# Nanobody mutations against a HicB family protein

The target is a predicted nuclease of the RNase H fold, HicB family, from Alphaproteobacteria.

Target sequence: MGERPHYKIIIEPLSEEDGGGFVATVPDLPGCMSDGATEFEAVQNVQDAITCWIEAAEENHRPIPVPSHLRPAAAG

Starting nanobody, numbered sequentially along the chain: QLQLVESGGGLVQAGGSMRLSCAASGSVRVQIMGWHRQAPGKQRELVAAIDLRGTDYDDSVKGRFTISRDNTKNTVYLQMNSLKVEDTAVYYCARDLGFDDGLAYWGQGTQVTVSS

The predicted pose of the binder on its target:
Amino acid sequence: MGERPHYKIIIEPLSEEDGGGFVATVPDLPGCMSDGATEFEAVQNVQDAITCWIEAAEENHRPIPVPSHLRPAAAG
Amino acid sequence: QLQLVESGGGLVQAGGSMRLSCAASGSVRVQIMGWHRQAPGKQRELVAAIDLRGTDYDDSVKGRFTISRDNTKNTVYLQMNSLKVEDTAVYYCARDLGFDDGLAYWGQGTQVTVSS
Repeated sequence: MGERPHYKIIIEPLSEEDGGGFVATVPDLPGCMSDGATEFEAVQNVQDAITCWIEAAEENHRPIPVPSHLRPAAAG
Repeated sequence: QLQLVESGGGLVQAGGSMRLSCAASGSVRVQIMGWHRQAPGKQRELVAAIDLRGTDYDDSVKGRFTISRDNTKNTVYLQMNSLKVEDTAVYYCARDLGFDDGLAYWGQGTQVTVSS
């Protein structure tokens, strides 16, 4: 109830063309991402993005994906 | 919590200009952000979109409207020039959530009314 599942977070540097800093993406939650000037800030900001993503999904009656590391591997 | 708050709407004479703002409580730099509008009795339609790499516009507003953002203020703008009565609508700021059906996180909307 009070604890949320932990989703995989991918942190990548952004090029100077893209404004520098870092982007954080959440592969199991499509479209869920944020950014920051440091890796730490990007991770902090994406936690807020995850919360907003889940709230929007719940308000629109969409299923909340199970983190992929907790799901059985799909057959090839 | 991400919030999207639109402002800047109101009454304007045809041919005039208006700038809408969308303040977000979180980053707008890497997400696909957009402006949509809904006229009375019509479906909501995309007007302009911006992401990290570029912008896109509905043909009906190309050359008249410009979407932009200020990443330091987490704010997205819509500059609307050469306004027509047909532009009358509620304008919504949106963040694309990546769902297959185009579901987006929406602001509350701001009314734009263009009088002749």

All structures and binding changes here come from computational prediction, not from measurement.

## Trial 1

R95G, L97A, D101T and L103M alter the binder's CDR3. Arg95 grazes target Ala49 and Cys52, Leu97's backbone hydrogen-bonds to target Trp53, Asp101 pairs with target Arg62, and Leu103 rests on target Asn60.

The combined change seems to hurt predicted binding. The variant has no reliable placement, perhaps because Gly95 and Ala97 remove too much bulk.

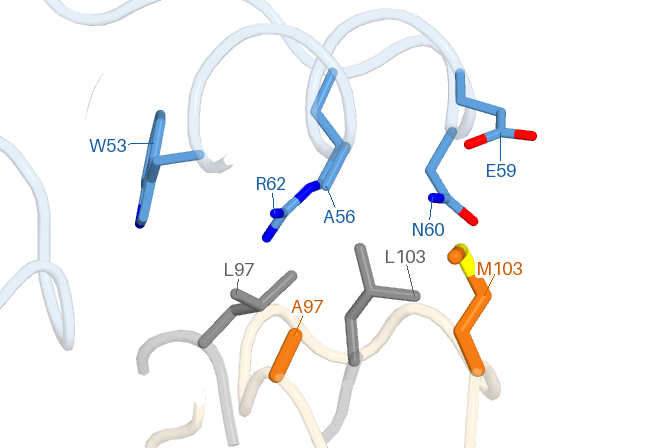
L97A and L103M near target Trp53, Ala56 and Asn60, with old side chains gray, new ones orange and target residues blue. Dashes in these pictures mark polar contacts in a single prediction; the text goes by what most predictions agree on, which may be fewer bonds.

## Trial 2

L97F enlarges the CDR3 leucine whose backbone bonds to target Trp53.

The likely effect of L97F is that modelled binding gets stronger, and this variant becomes the template for further mutations. Phe97 lies against target Gly31, Cys32, Cys52, Trp53 and Ala56, while binder Leu103 also reaches Trp53 and Ala56. The flat ring probably fills this largely nonpolar patch better than leucine does.

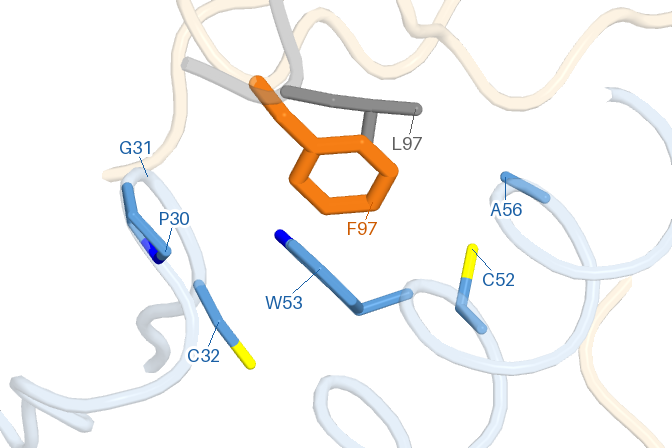
L97F among target Gly31, Cys32, Cys52, Trp53 and Ala56.

## Trial 3

F99P replaces a CDR3 ring that touches target Pro30, Trp53 and Arg62.

Predicted binding verdict, F99P in the binder: about steady. The template stays. Pro99 makes no lasting contact, but binder Asp101 gains a backbone hydrogen bond to target Arg62, which may offset the missing ring.

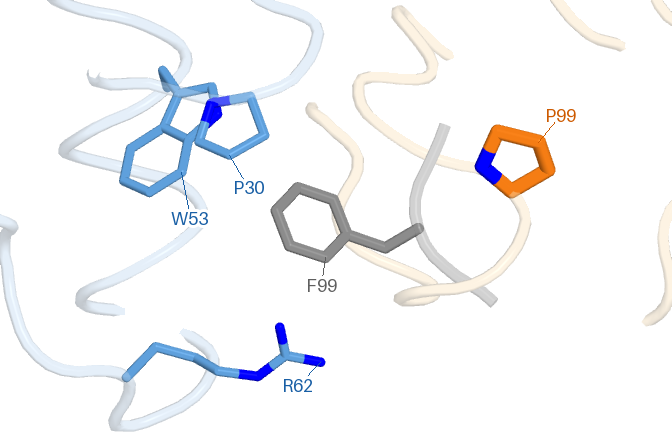
F99P beside target Pro30, Trp53 and Arg62.

## Trial 4

I32E, R53D, F97I and G98F span all three CDRs. Binder Ile32 and Gly98 lack steady contacts, Arg53 forms a salt bridge with target Asp18, and Phe97 fills the target's Trp53 patch.

Computed binding with these mutations worsens sharply. No dependable complex emerges. Asp53 could repel target Asp18, though losing the Phe97 ring may matter as much.

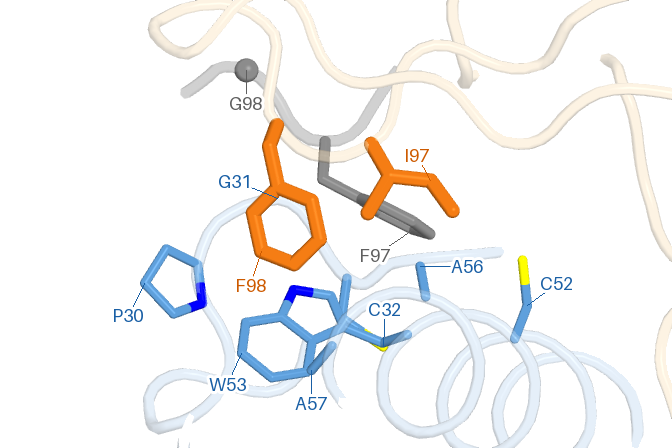
F97I and G98F near target Cys52, Trp53 and Ala56.

## Trial 5

Q31H in CDR1 joins F97I, D101E and L103A in CDR3. Gln31 brushes target Met33, Asp101 has no steady partner, and Phe97 and Leu103 share target Trp53 and Ala56.

The predicted binding call for this set is a large loss. The binder's position becomes uncertain, plausibly because both side chains covering that patch shrink together.

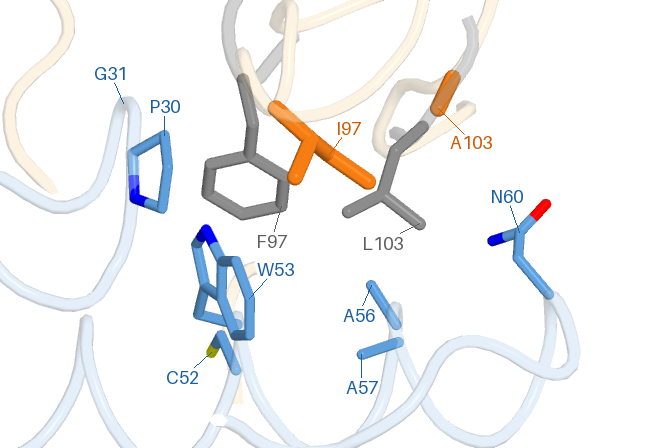
F97I and L103A near target Trp53, Ala56 and Asn60.

## Trial 6

The mutations are V30R, L52Q, F99M and Y105I. CDR1's Val30 sits on target strand residues Val23, Met33, Ser34 and Asp35, and CDR2's Leu52 meets target Asp18. In CDR3, Phe99 touches target Pro30, Trp53 and Arg62, and Tyr105 touches target Cys52.

The change seems to hurt predicted binding badly. No clear binding arrangement remains. A long, charged arginine may fit poorly in valine's place, but its effect is not isolated.

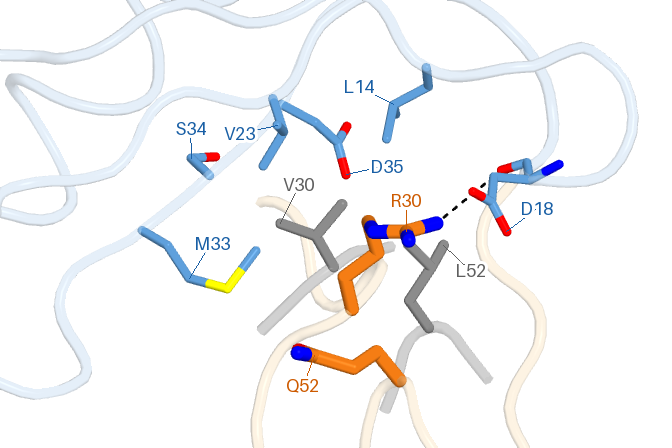
V30R and L52Q near target Asp18, Val23 and Met33.

## Trial 7

V30I adds one carbon to the CDR1 valine on the target's strands.

The likely effect of V30I is that modelled binding gets weaker. Ile30 keeps the same partners, and binder Arg95 gains a hydrogen bond to the backbone of target Met33. These contacts do not explain the loss, although the space may be tight.

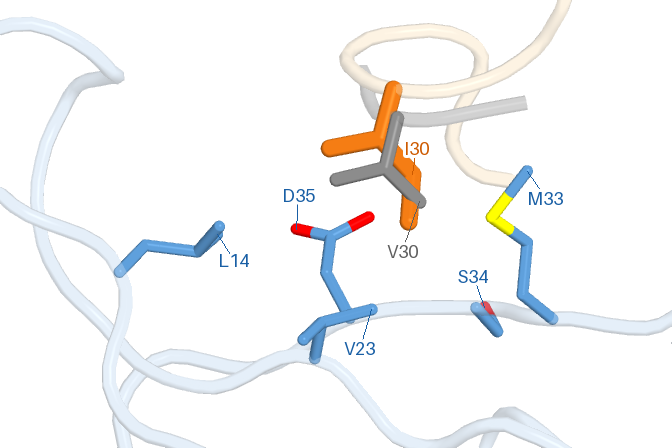
V30I against target Val23, Met33, Ser34 and Asp35.

## Trial 8

Q31H in CDR1 accompanies D96L, F97I and L103F in CDR3. Gln31 skims target Met33, Asp96 lacks a steady partner, and Phe97 and Leu103 cover the target helix around Trp53 and Ala56.

Predicted binding verdict, these mutations in the binder: worsened. His31 meets target Met33 and Phe103 covers the helix, but Ile97 retains only target Trp53. That reduced coverage may outweigh new hydrogen bonds from binder Tyr105 to the helix backbone.

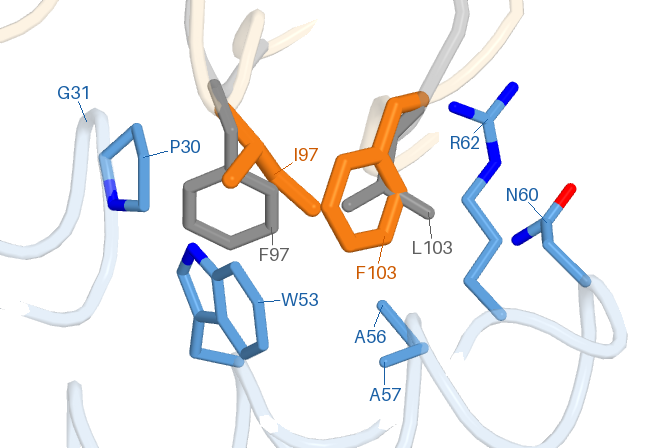
L103F and F97I near target Trp53, Ala56, Ala57 and Arg62.

## Trial 9

F97D puts a carboxylate in place of the CDR3 ring lying against target Gly31, Cys32, Cys52, Trp53 and Ala56.

Computed binding with F97D worsens greatly. The binder cannot be placed reliably. Aspartate probably gives up nonpolar packing and is costly to bury away from water.

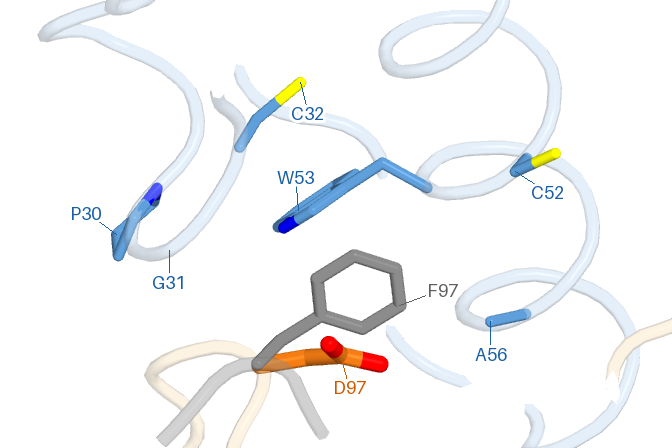
F97D among target Gly31, Cys52, Trp53 and Ala56.

## Trial 10

Q31N shortens the CDR1 amide that grazes target Met33, and D101T replaces a CDR3 aspartate with no stable contact.

The predicted binding call for this pair is a large gain, making it the template. Asn31 hydrogen-bonds to the backbone of target Met33. Thr101 rests on target Pro30 and bonds through its backbone to target Arg62. The shorter amide may align better while threonine adds packing, but their contributions cannot be separated.

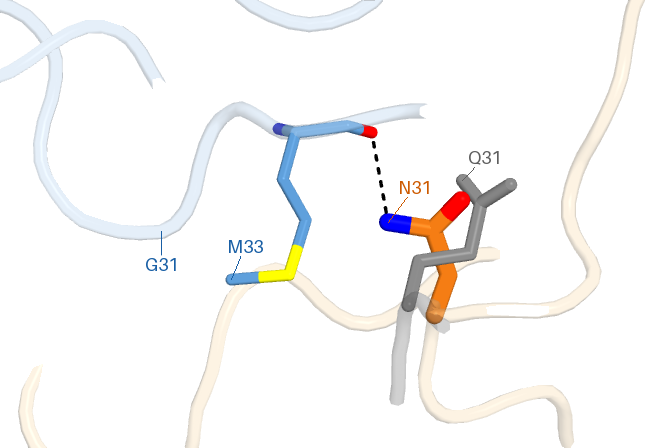
Q31N beside target Gly31 and Met33.

## Trial 11

R29H in CDR1 comes with R95M, D96L and A104V in CDR3. Arg29 pairs with target Asp35 and bonds to the target backbone at Asp18 and Gly20. Arg95 engages target Met33, Asp48 and Ala49, Asp96 has no steady partner, and Ala104 brushes target Ala56 and Asn60.

The change seems to help predicted binding, and all four mutations enter the template. His29 bonds to target Asp18's backbone and, through its own backbone, to target Asp35. Met95 and Leu96 make no lasting contact, and Val104 only grazes target Ala56. Elsewhere, binder Gln1 bonds to target Asp48 and Glu55, and Val30 reaches target Leu14. Better overall seating may compensate for the lost salt bridges.

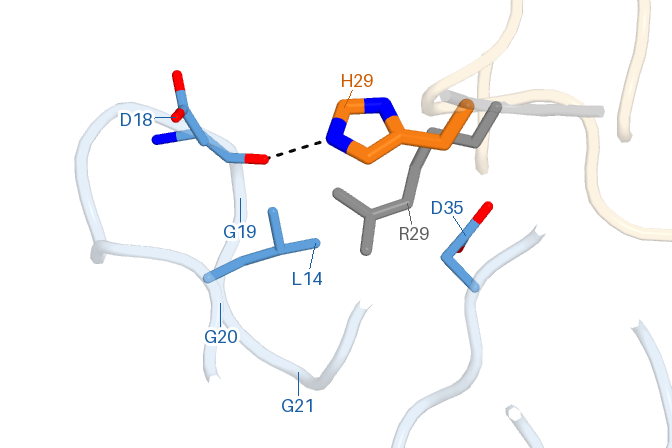
R29H near target Asp18, Gly20 and Asp35.

## Trial 12

F97M and L103S replace the CDR3 residues sharing target Trp53 and Ala56. Leu103 also reaches target Ala57, Asn60 and Arg62.

The likely effect is that modelled binding gets much weaker. No trustworthy placement results. Flexible methionine and small, polar serine probably cover this helix face poorly.

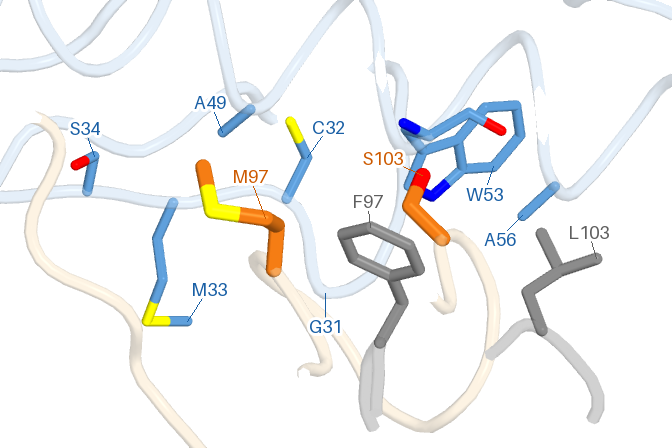
F97M and L103S, laid onto the template's pose, near target Gly31, Trp53 and Ala56.

## Trial 13

F97I and Y105F alter CDR3, where Phe97 contacts target Gly31, Cys52, Trp53 and Ala56, and Tyr105 leans on target Cys52.

Predicted binding verdict, this pair in the binder: greatly worsened. Phe105 keeps target Cys52, whereas Ile97 loses target Gly31 and Ala56, and binder Leu103 leaves target Trp53. Branched isoleucine appears a poor substitute for the ring, though the missing tyrosine hydroxyl may contribute.

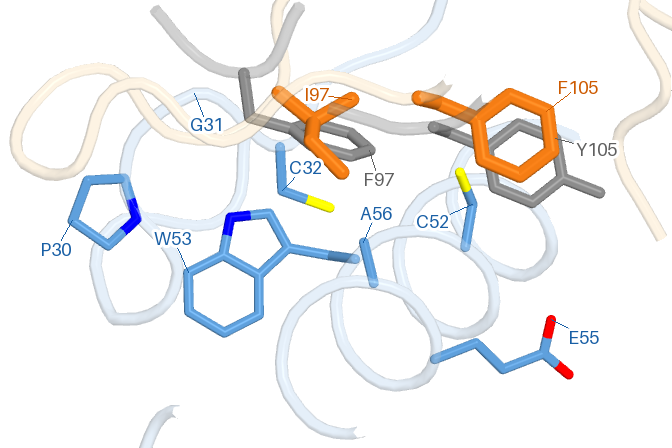
F97I and Y105F near target Gly31, Cys52, Trp53 and Ala56.

## Trial 14

L52A trims the CDR2 leucine on target Asp18, and T101E replaces the CDR3 threonine at target Pro30 and Arg62.

Computed binding with this pair worsens severely. The complex is left uncertain, even though glutamate could in principle pair with Arg62. Lost packing at either site may be responsible.

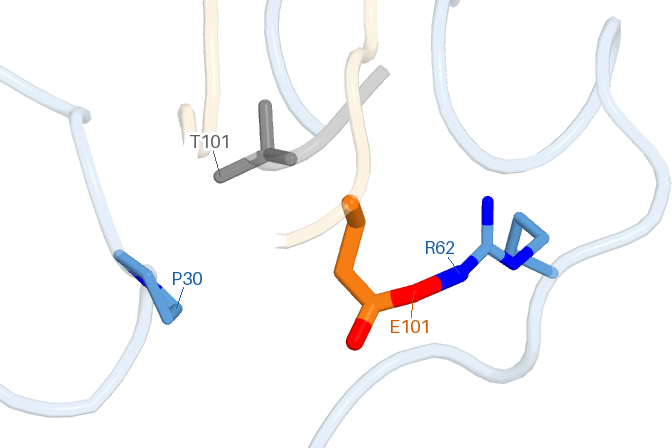
T101E beside target Pro30 and Arg62.

## Trial 15

Y105W enlarges the CDR3 ring on target Cys52.

The predicted binding call for Y105W is essentially no change, so the template keeps tyrosine. Trp105 additionally reaches target Glu55, but binder Gln1 loses its bond there and Phe97 leaves target Ala56. These shifts may cancel.

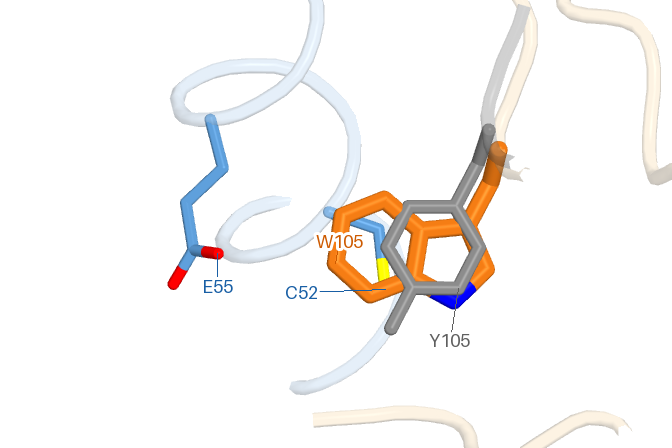
Y105W beside target Cys52 and Glu55.

## Trial 16

F97P, T101Q, V104A and Y105D all fall in CDR3. Phe97 fills the target's Trp53 patch, Thr101 meets target Pro30 and Arg62, Val104 skims target Ala56, and Tyr105 covers target Cys52.

The change seems to hurt predicted binding heavily. No convincing complex forms. Removing both rings likely strips away packing, and proline may also distort the loop.

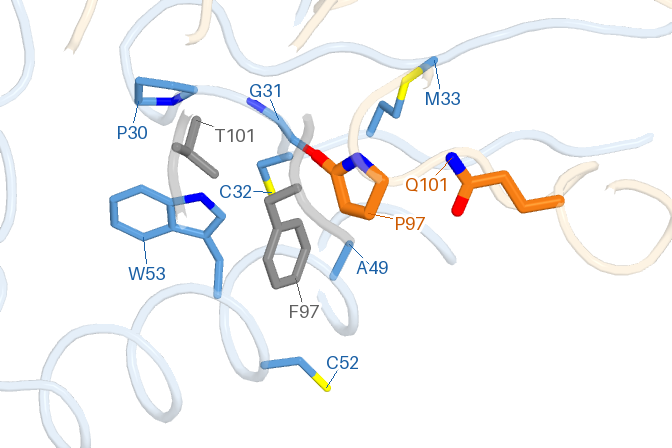
F97P and T101Q near target Pro30, Cys52 and Trp53.

## Trial 17

S27G and Y105F each remove a hydroxyl. CDR1's Ser27 hydrogen-bonds to target Asp35, and CDR3's Tyr105 rests on target Cys52.

The likely effect is that modelled binding gets weaker. Phe105 keeps its contact, while Gly27 merely brushes target Ser34 and Asp35, and binder His29 loses its backbone bond to Asp35. Looser anchoring there is a plausible cause, though Y105F is not tested alone.

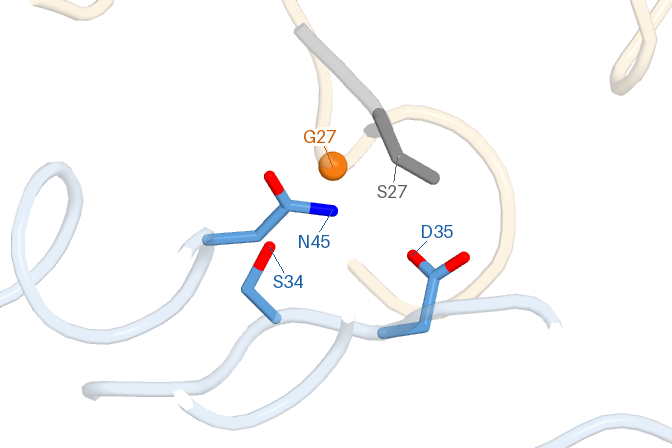
S27G near target Ser34, Asp35 and Asn45.

## What the predictions favor

The best design is the template from trial 11, carrying R29H, Q31N, R95M, D96L, L97F, D101T and A104V. Its interface is confidently modelled, and its predicted binding is far better than that of the starting nanobody.

Final sequence: QLQLVESGGGLVQAGGSMRLSCAASGSVHVNIMGWHRQAPGKQRELVAAIDLRGTDYDDSVKGRFTISRDNTKNTVYLQMNSLKVEDTAVYYCAMLFGFDTGLVYWGQGTQVTVSS

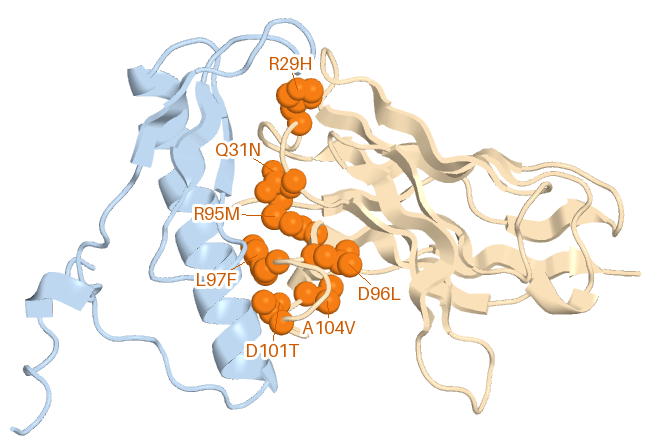
The final complex, with the target pale blue, the binder pale orange and side chains that differ from the start as orange spheres.

The predictions favor nonpolar CDR3 side chains over the target helix around Cys52, Trp53 and Ala56. Phenylalanine at binder position 97 has the clearest support, accompanied by leucine at 103 and tyrosine or tryptophan at 105. The ring at 99 appears dispensable.

Along the target's Met33 to Asp35 strand, they favor compact CDR1 residues: valine at 30 for packing, with Ser27 and Asn31 supplying hydrogen bonds. Asn31 is supported jointly with Thr101, which meets target Pro30 and Arg62. Binder His29, Leu52 and Arg53 surround target Asp18, although none is tested alone.

The predictions argue against aspartate at binder position 97 and even the modest enlargement of Val30 to isoleucine. Less directly, combined mutations caution against other nonaromatic residues at 97, small residues at 103, glycine at 27 and a negative charge facing target Asp18.